The starting design is a 64-residue minibinder that lays two helices against an acyl carrier protein from Mucilaginibacter. The structures and binding effects described here are all computed, and none has been tested by experiment.

Target: MNRSYAGRVSKMDDINVKIYQFIKDRLGIDESAITNSASFYDDLNVDSLDFCELIVDIEKEFDMTIPDDMYEKFTTVGSLINYVFKQTNLKTSKEPEMSTDLEERIAS

Starting binder: PPSLESISEREIMRAIRRRARRRELERMAEEIRREIIEEFGGGIPGETLWMMVLRRLRRRLWAQ

Backbone model:
Amino acid sequence: MNRSYAGRVSKMDDINVKIYQFIKDRLGIDESAITNSASFYDDLNVDSLDFCELIVDIEKEFDMTIPDDMYEKFTTVGSLINYVFKQTNLKTSKEPEMSTDLEERIAS
Amino acid sequence: PPSLESISEREIMRAIRRRARRRELERMAEEIRREIIEEFGGGIPGETLWMMVLRRLRRRLWAQ
């Protein structure tokens, strides 16, 4: 898929690119090691201190809050990306559906 | 394609920036650890203390 050529860009692709950039640039991890199947702790040698910074970067970029207990659940790069995608989809759906709150207000 | 020297220079600079940032995070975490011990005293289990440090560190990073 060619972003400079394609008539559409998926939200998942955008999230992938941004998170890969955070891992590469902020954590200093070689680009060739970064894959969705890569384990943060086992493959990338990211510890809880490094992971804390990555999580904050994601929270700021995507305007979300990631619970502290999720650290143990984000075992691979892909798992983190999937979580971010789901959270951004919930916000996107809710923003259009905030206009559907009109139905509740009208019925009252 | 870019020269091997050019690629090596980008990789070296990335490593330097990462090392500097890691030292800053370690310094902040140590400062927070001392603050927690000062507030609550010693005797906090190590895993609990570390989680307290990480929570405060996230707040400080967010505020920046």

On the binder's first helix, R18, R21 and R22 form salt bridges with an acidic patch made of target D47, D50 and E53, while L25 rests against target L49 and E53. On the second, W50 hydrogen-bonds to target S48, and L54, L57, L61 and W62 cover the target surface from S48 to K60. Binder R55 and R58 reach target D68, with R58 also pairing with target E59.

## Step 1: L25S+L54F

L25S+L54F is predicted to be highly detrimental to binding. Serine keeps contact with target L49 and hydrogen-bonds to target E53, and phenylalanine meets target S48 and L49 as leucine did. However, binder R18 and R21 lose their salt bridges to target D50 and E53. A disturbed acidic patch may explain the drop, though either edit could be responsible.

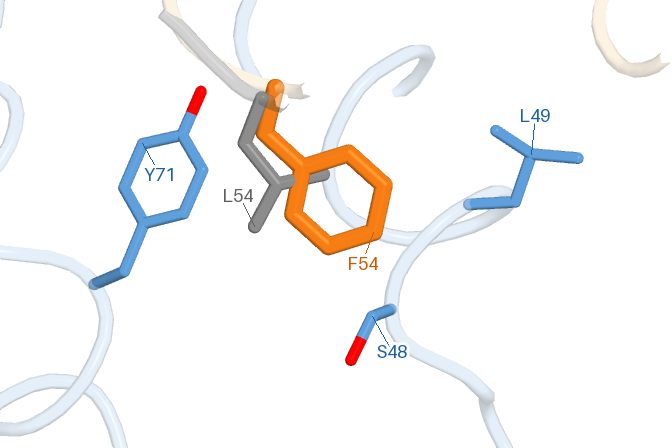
L54F beside target S48, L49 and Y71, with the old side chain gray, the new one orange and target residues blue. Here and below, any dashes link polar atoms that lie close in one sampled model; the description keeps to bonds found in a majority of the models.

## Step 2: R58Q+L61E

Given R58Q+L61E, the variant is expected to fall far short of the current lead, still the starting design. It cannot be placed reliably on the target. Glutamine lacks the charge that paired with target E59 and D68, and glutamate puts an acid where leucine touched target C52, E53 and V56. Both plausibly hurt on so acidic a surface.

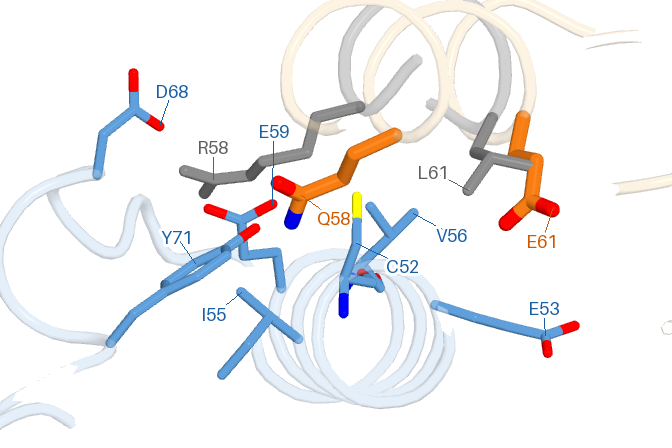
R58Q+L61E laid onto the earlier pose, near target C52, E53, V56, E59 and D68.

## Step 3: R18N+E26I

Versus the current lead, R18N+E26I is probably a much weaker binder. Arginine hydrogen-bonded to the backbone of target L27 and paired with target D50, whereas the shorter asparagine only skims target D25 through G28. Isoleucine gains contact with target L49, but binder R22 and L54 lose theirs, so the added hydrophobic contact appears to be merely a trade.

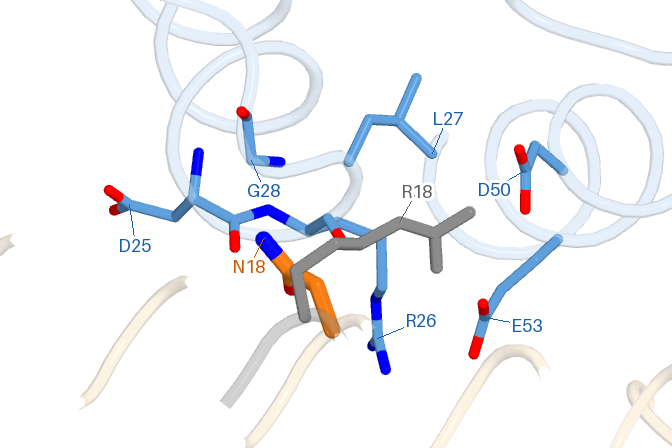
R18N near target D25, R26, L27, G28 and D50.

## Step 4: R22E+L25Q

Applied to the current lead, R22E+L25Q strongly disfavors predicted binding, and no dependable bound arrangement emerges. Arginine paired with target D47 and D50, which a glutamate would be expected to repel. Glutamine also replaces the leucine against target L49 and E53 with a polar group, so charge reversal may be only part of the cause.

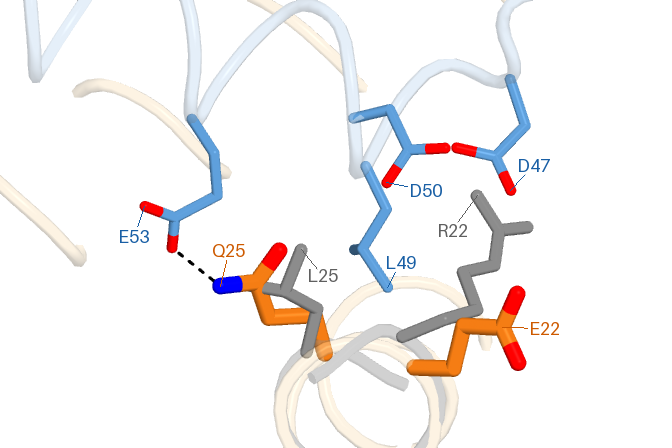
R22E+L25Q near target D47, L49, D50 and E53.

## Step 5: W50H+R58K

With W50H+R58K in place, modelled binding is stronger than for the current lead. Histidine retains the hydrogen bond to target S48 but gives up tryptophan's contact with target L49. Lysine keeps the salt bridge to target E59 and the hydrogen bond to the target I66 backbone, while dropping target D68 and Y71 in this model. Binder A29 now meets target L49 as L25 and L54 leave it, and R18 loses target D50.

The smaller side chains may let the helices seat differently, but the contacts do not clearly account for the gain. Both edits carry forward into the new lead.

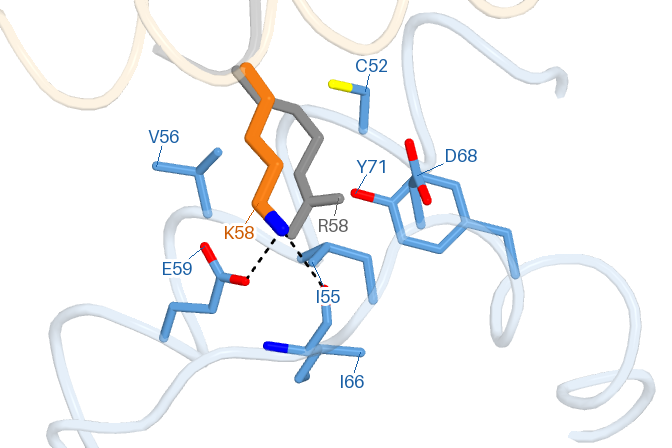
R58K among target C52, V56, E59, I66, D68 and Y71.

## Step 6: R14A+R22K

With R14A+R22K installed, the design is predicted to be a superior binder. Position 14 has no lasting target contact in the current lead or the variant. Lysine preserves the salt bridges to target D47 and D50 and also lies against D50. That closer fit could explain the improvement, although an indirect effect of alanine cannot be excluded. Both edits are kept, and this variant becomes the current lead.

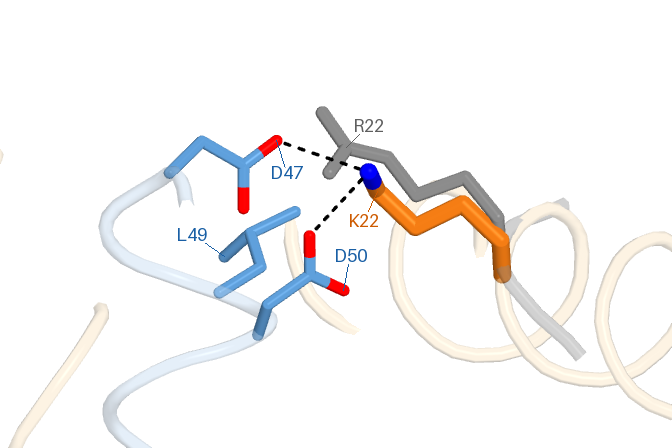
R22K beside target D47, L49 and D50.

## Step 7: S6G+M51R

For predicted binding, S6G+M51R is neutral. Position 6 stays clear of the target. Methionine only brushed target D68, and arginine brushes target D68 and E72 without forming a salt bridge. Bringing a positive charge near acids seems insufficient by itself, and the lead is unchanged.

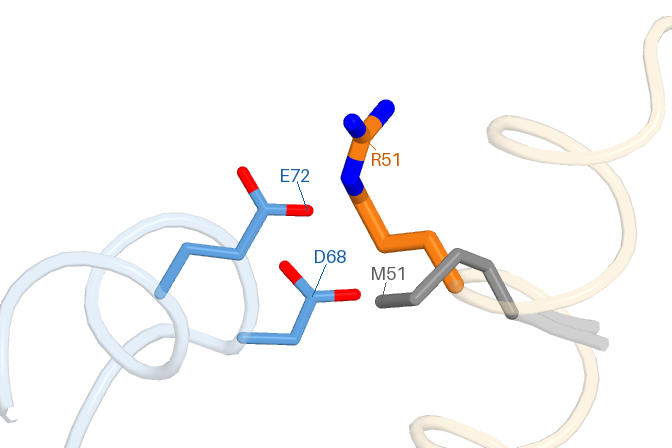
M51R near target D68 and E72.

## Step 8: R17A+M51R

Given R17A+M51R, the variant is expected to roughly equal the current lead. Neither arginine nor alanine at position 17 engages the target, so this charge looks dispensable. R51 remains at the fringe, this time near target D69 and E72. Neither edit is retained.

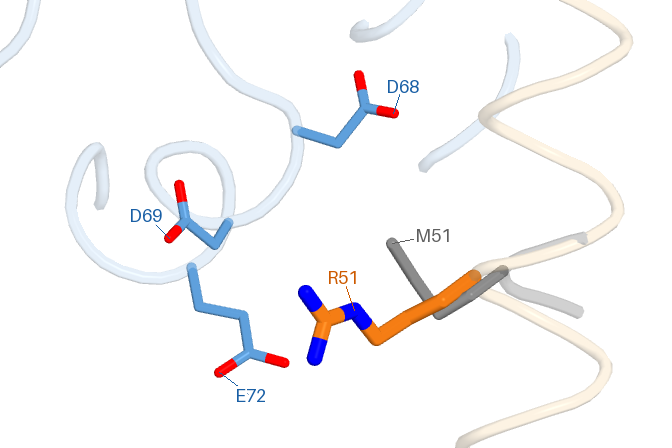
M51R near target D68, D69 and E72.

## Step 9: R18K+A29N

The R18K+A29N variant is probably a weaker binder than the current lead. There, R18 lies along target R26, L27 and G28. Lysine holds only L27, although it hydrogen-bonds to that backbone. Asparagine touches target L49 as alanine did. Either the narrower coverage or a polar group beside that leucine could be costly, even with the charge conserved.

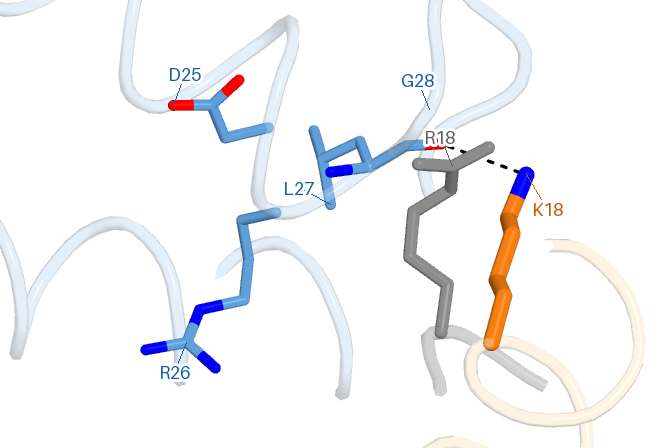
R18K beside target R26, L27 and G28.

## Step 10: F40Y+R55A

Applied to the current lead, F40Y+R55A is computed to be binding-neutral and is not adopted. Tyrosine reaches I106 and A107 near the target's C-terminus, where phenylalanine made no stable contact. Alanine gives up the salt bridge to target D68. These changes might cancel, or both might matter little.

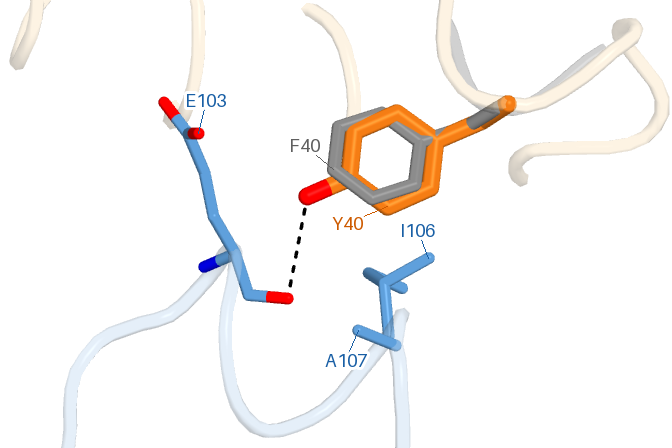
F40Y near target E103, I106 and A107, with the old binder laid onto the new pose.

## Step 11: E9R+F40Y

With E9R+F40Y in place, predicted binding is about the same as for the current lead, which stands. Position 9 is off the interface with either charge. Tyrosine again meets target I106 without benefit, now with R55 intact. This suggests that both the C-terminal contact and the R55 salt bridge contribute little.

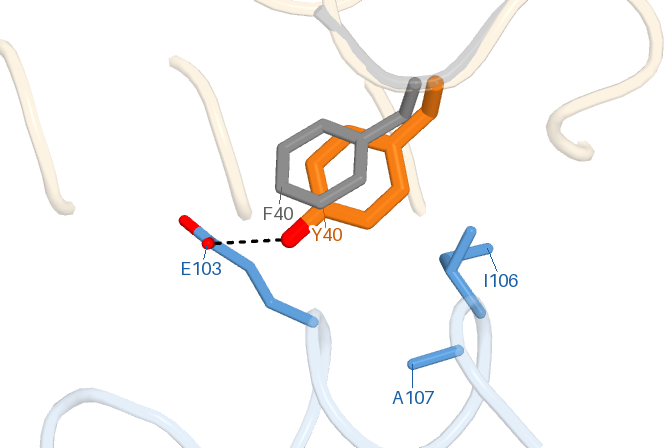
F40Y beside target E103, I106 and A107, with the old binder laid onto the new pose.

## Step 12: R18T+W62Q

R18T+W62Q is expected to yield an inferior binder. Threonine only grazes target L27 and G28, which arginine covered. Glutamine keeps tryptophan's hydrogen bond to target E59 and its contact with target V56, but no longer lies across target E59 and K60. Lost surface coverage in both helices is a likely cause.

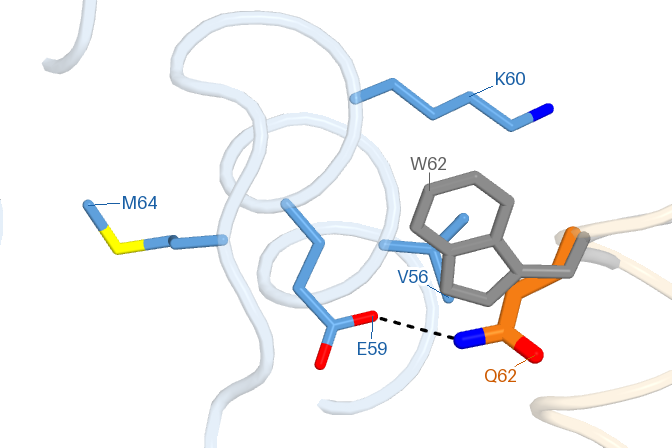
W62Q beside target V56, E59, K60 and M64.

## Step 13: A15T+M51R

A15T+M51R is neutral for modelled binding, so the lead stays. Position 15 remains out of contact, and R51 lacks even methionine's glancing touch on target D68. With no gain alongside any of its partner edits, arginine at 51 appears to have no fixed place on the target.

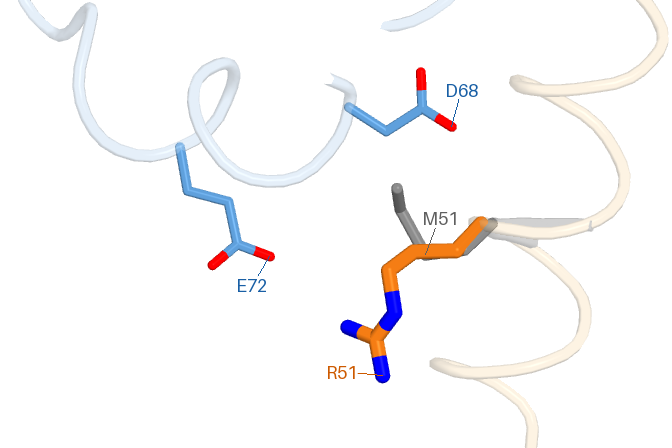
M51R with target D68 and E72.

## Step 14: R18N+L61E

Given R18N+L61E, predicted binding falls far short of the current lead's, and the binder's placement is uncertain. The pair removes the arginine along target R26 through G28 and the leucine on target C52, E53 and V56. Each edit has already appeared in a much poorer variant, so neither can be singled out.

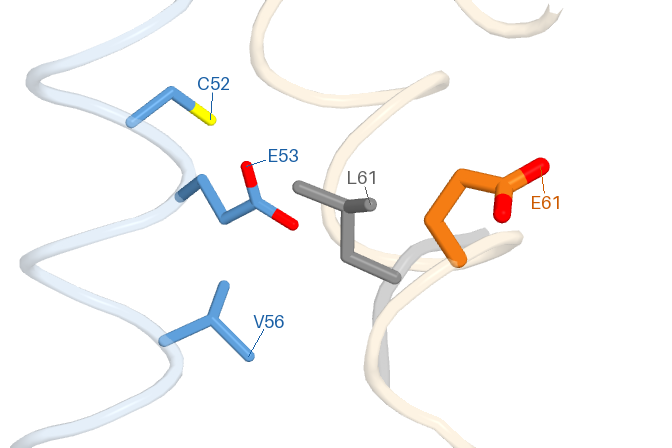
L61E laid onto the earlier pose, near target C52, E53 and V56.

## Step 15: L25R+H50F

Versus the current lead, L25R+H50F is probably far weaker. Where leucine touched target E53, arginine forms salt bridges with target D50 and E53, but binder K22 no longer lies against D50. Phenylalanine touches target S48 yet cannot make histidine's hydrogen bond, and binder L61 loses its backbone hydrogen bond to target K60. The new salt bridges apparently do not make up for these disruptions.

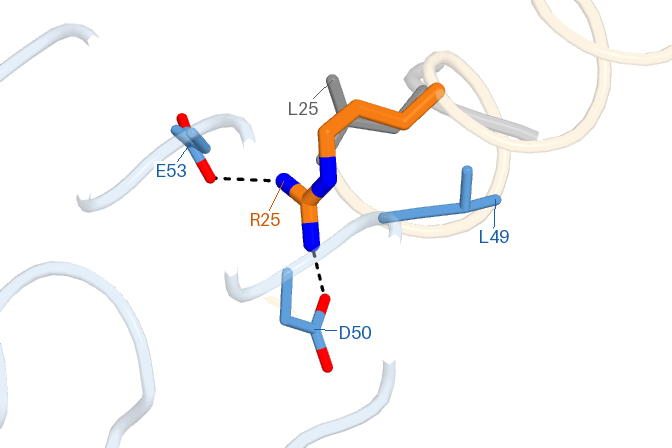
L25R beside target L49, D50 and E53.

## Step 16: K22E+L54K

K22E+L54K strongly disfavors binding in the prediction, leaving no trustworthy model of the complex. As in step 4, an acid replaces the positive partner of target D47 and D50, and repulsion is a likely factor. Lysine at 54 may add to the damage by putting a charge where leucine sat against target S48.

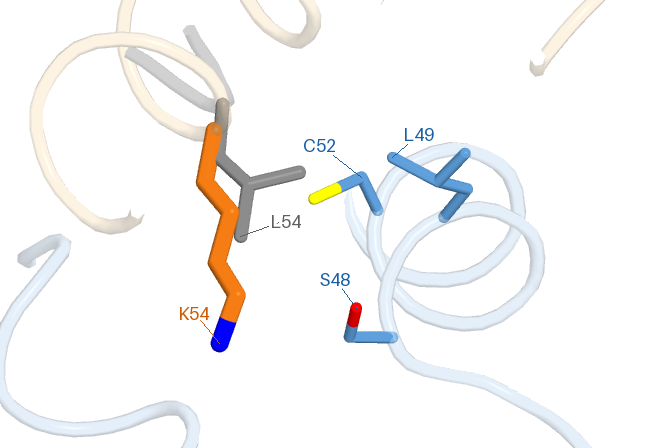
L54K near target S48, L49 and C52.

## Step 17: E26D+L57A

With E26D+L57A in place, computed binding is weaker than for the current lead. Position 26 stays at the edge of target L49 with either acid. Alanine hardly reaches target C52, which leucine covered, and binder L61 loses its backbone hydrogen bond to target K60. A gap over the cysteine is the more plausible explanation, though L57A is not tested alone.

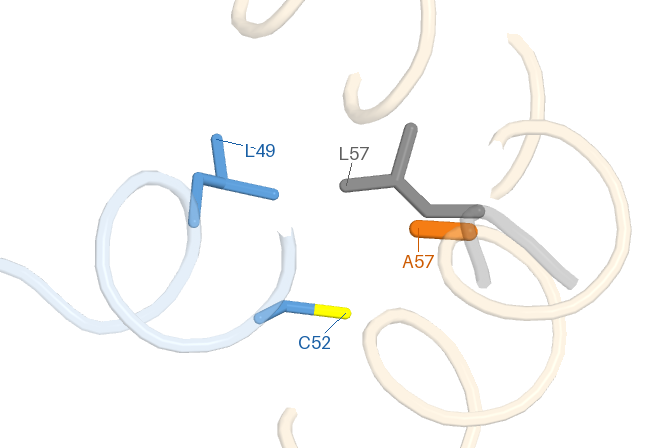
L57A beside target L49 and C52.

## Step 18: L61F+W62K

With L61F+W62K installed, the design is expected to be a markedly inferior binder. Phenylalanine meets target C52, E53 and V56 as leucine did, but the backbone hydrogen bond to target K60 disappears. Lysine pairs with target E59 while abandoning tryptophan's broad contact across target V56, E59 and K60. This end of the helix seems to need a matching shape more than an added charge.

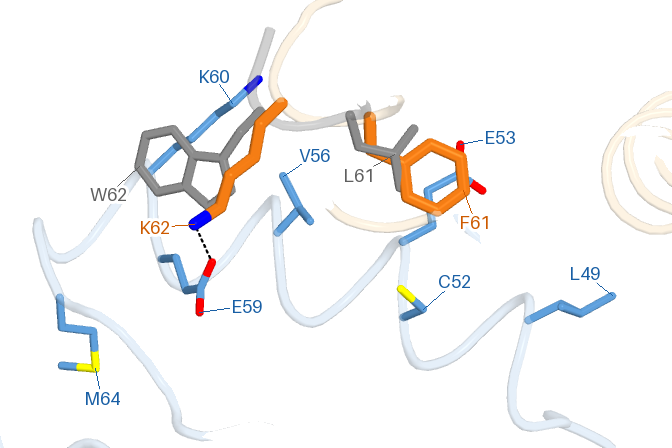
L61F+W62K near target C52, E53, V56, E59 and K60.

## Step 19: L25F+A29V

L25F+A29V is predicted to be severely detrimental, with no convincing placement on the target. Both edits add hydrophobic bulk, where leucine met target E53 and alanine met target L49. Crowding is a reasonable guess, but there are no reliable contacts to confirm it.

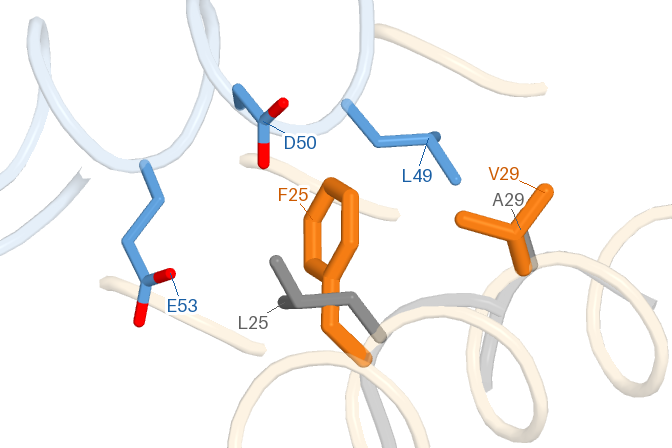
L25F+A29V laid onto the earlier pose, near target L49, D50 and E53.

## The resulting design

The best design is the step 6 variant, carrying R14A+R22K+W50H+R58K. It is predicted to bind far better than the start, and its interface is modelled with confidence. In this model, binder K58 also pairs with target D68 and hydrogen-bonds to target Y71.

Final binder: PPSLESISEREIMAAIRRRARKRELERMAEEIRREIIEEFGGGIPGETLHMMVLRRLKRRLWAQ

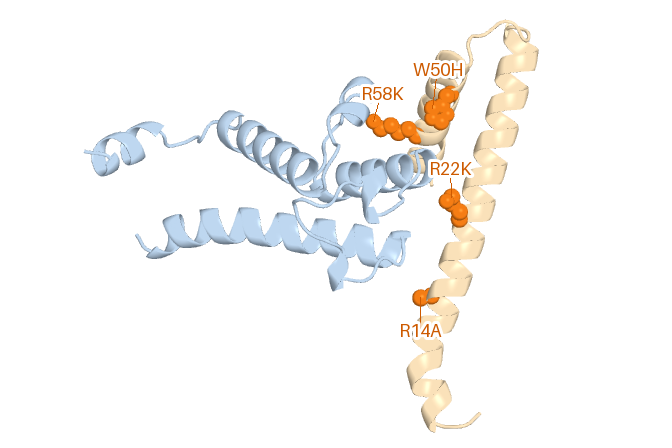
The final complex, with the target pale blue, the binder pale orange and side chains that differ from the start as orange spheres.

## What this target wants

Because the edits come in pairs, preferences at single positions are inferences. The predictions favor positive side chains that reach the target's acids: lysine at binder 22 for target D47 and D50, lysine at 58 for target E59 and D68, and the unedited R21 for target E53. They favor arginine at binder 18, lying along target R26 through G28, and a hydrogen-bonding side chain such as histidine at 50 for target S48.

Between these polar anchors, the predictions favor closely fitted nonpolar residues: leucine at binder 25, 54, 57 and 61, alanine at 29 against target L49, and tryptophan at 62 across target V56, E59 and K60. They disfavor acids at binder 22 or 61, shorter side chains at 18, 57 or 62, and every replacement tried for L25, whether polar, charged or aromatic. New salt bridges that cost existing contacts are not rewarded, and the edits at binder 6, 9, 15, 17, 40, 51 and 55 bring no predicted gain.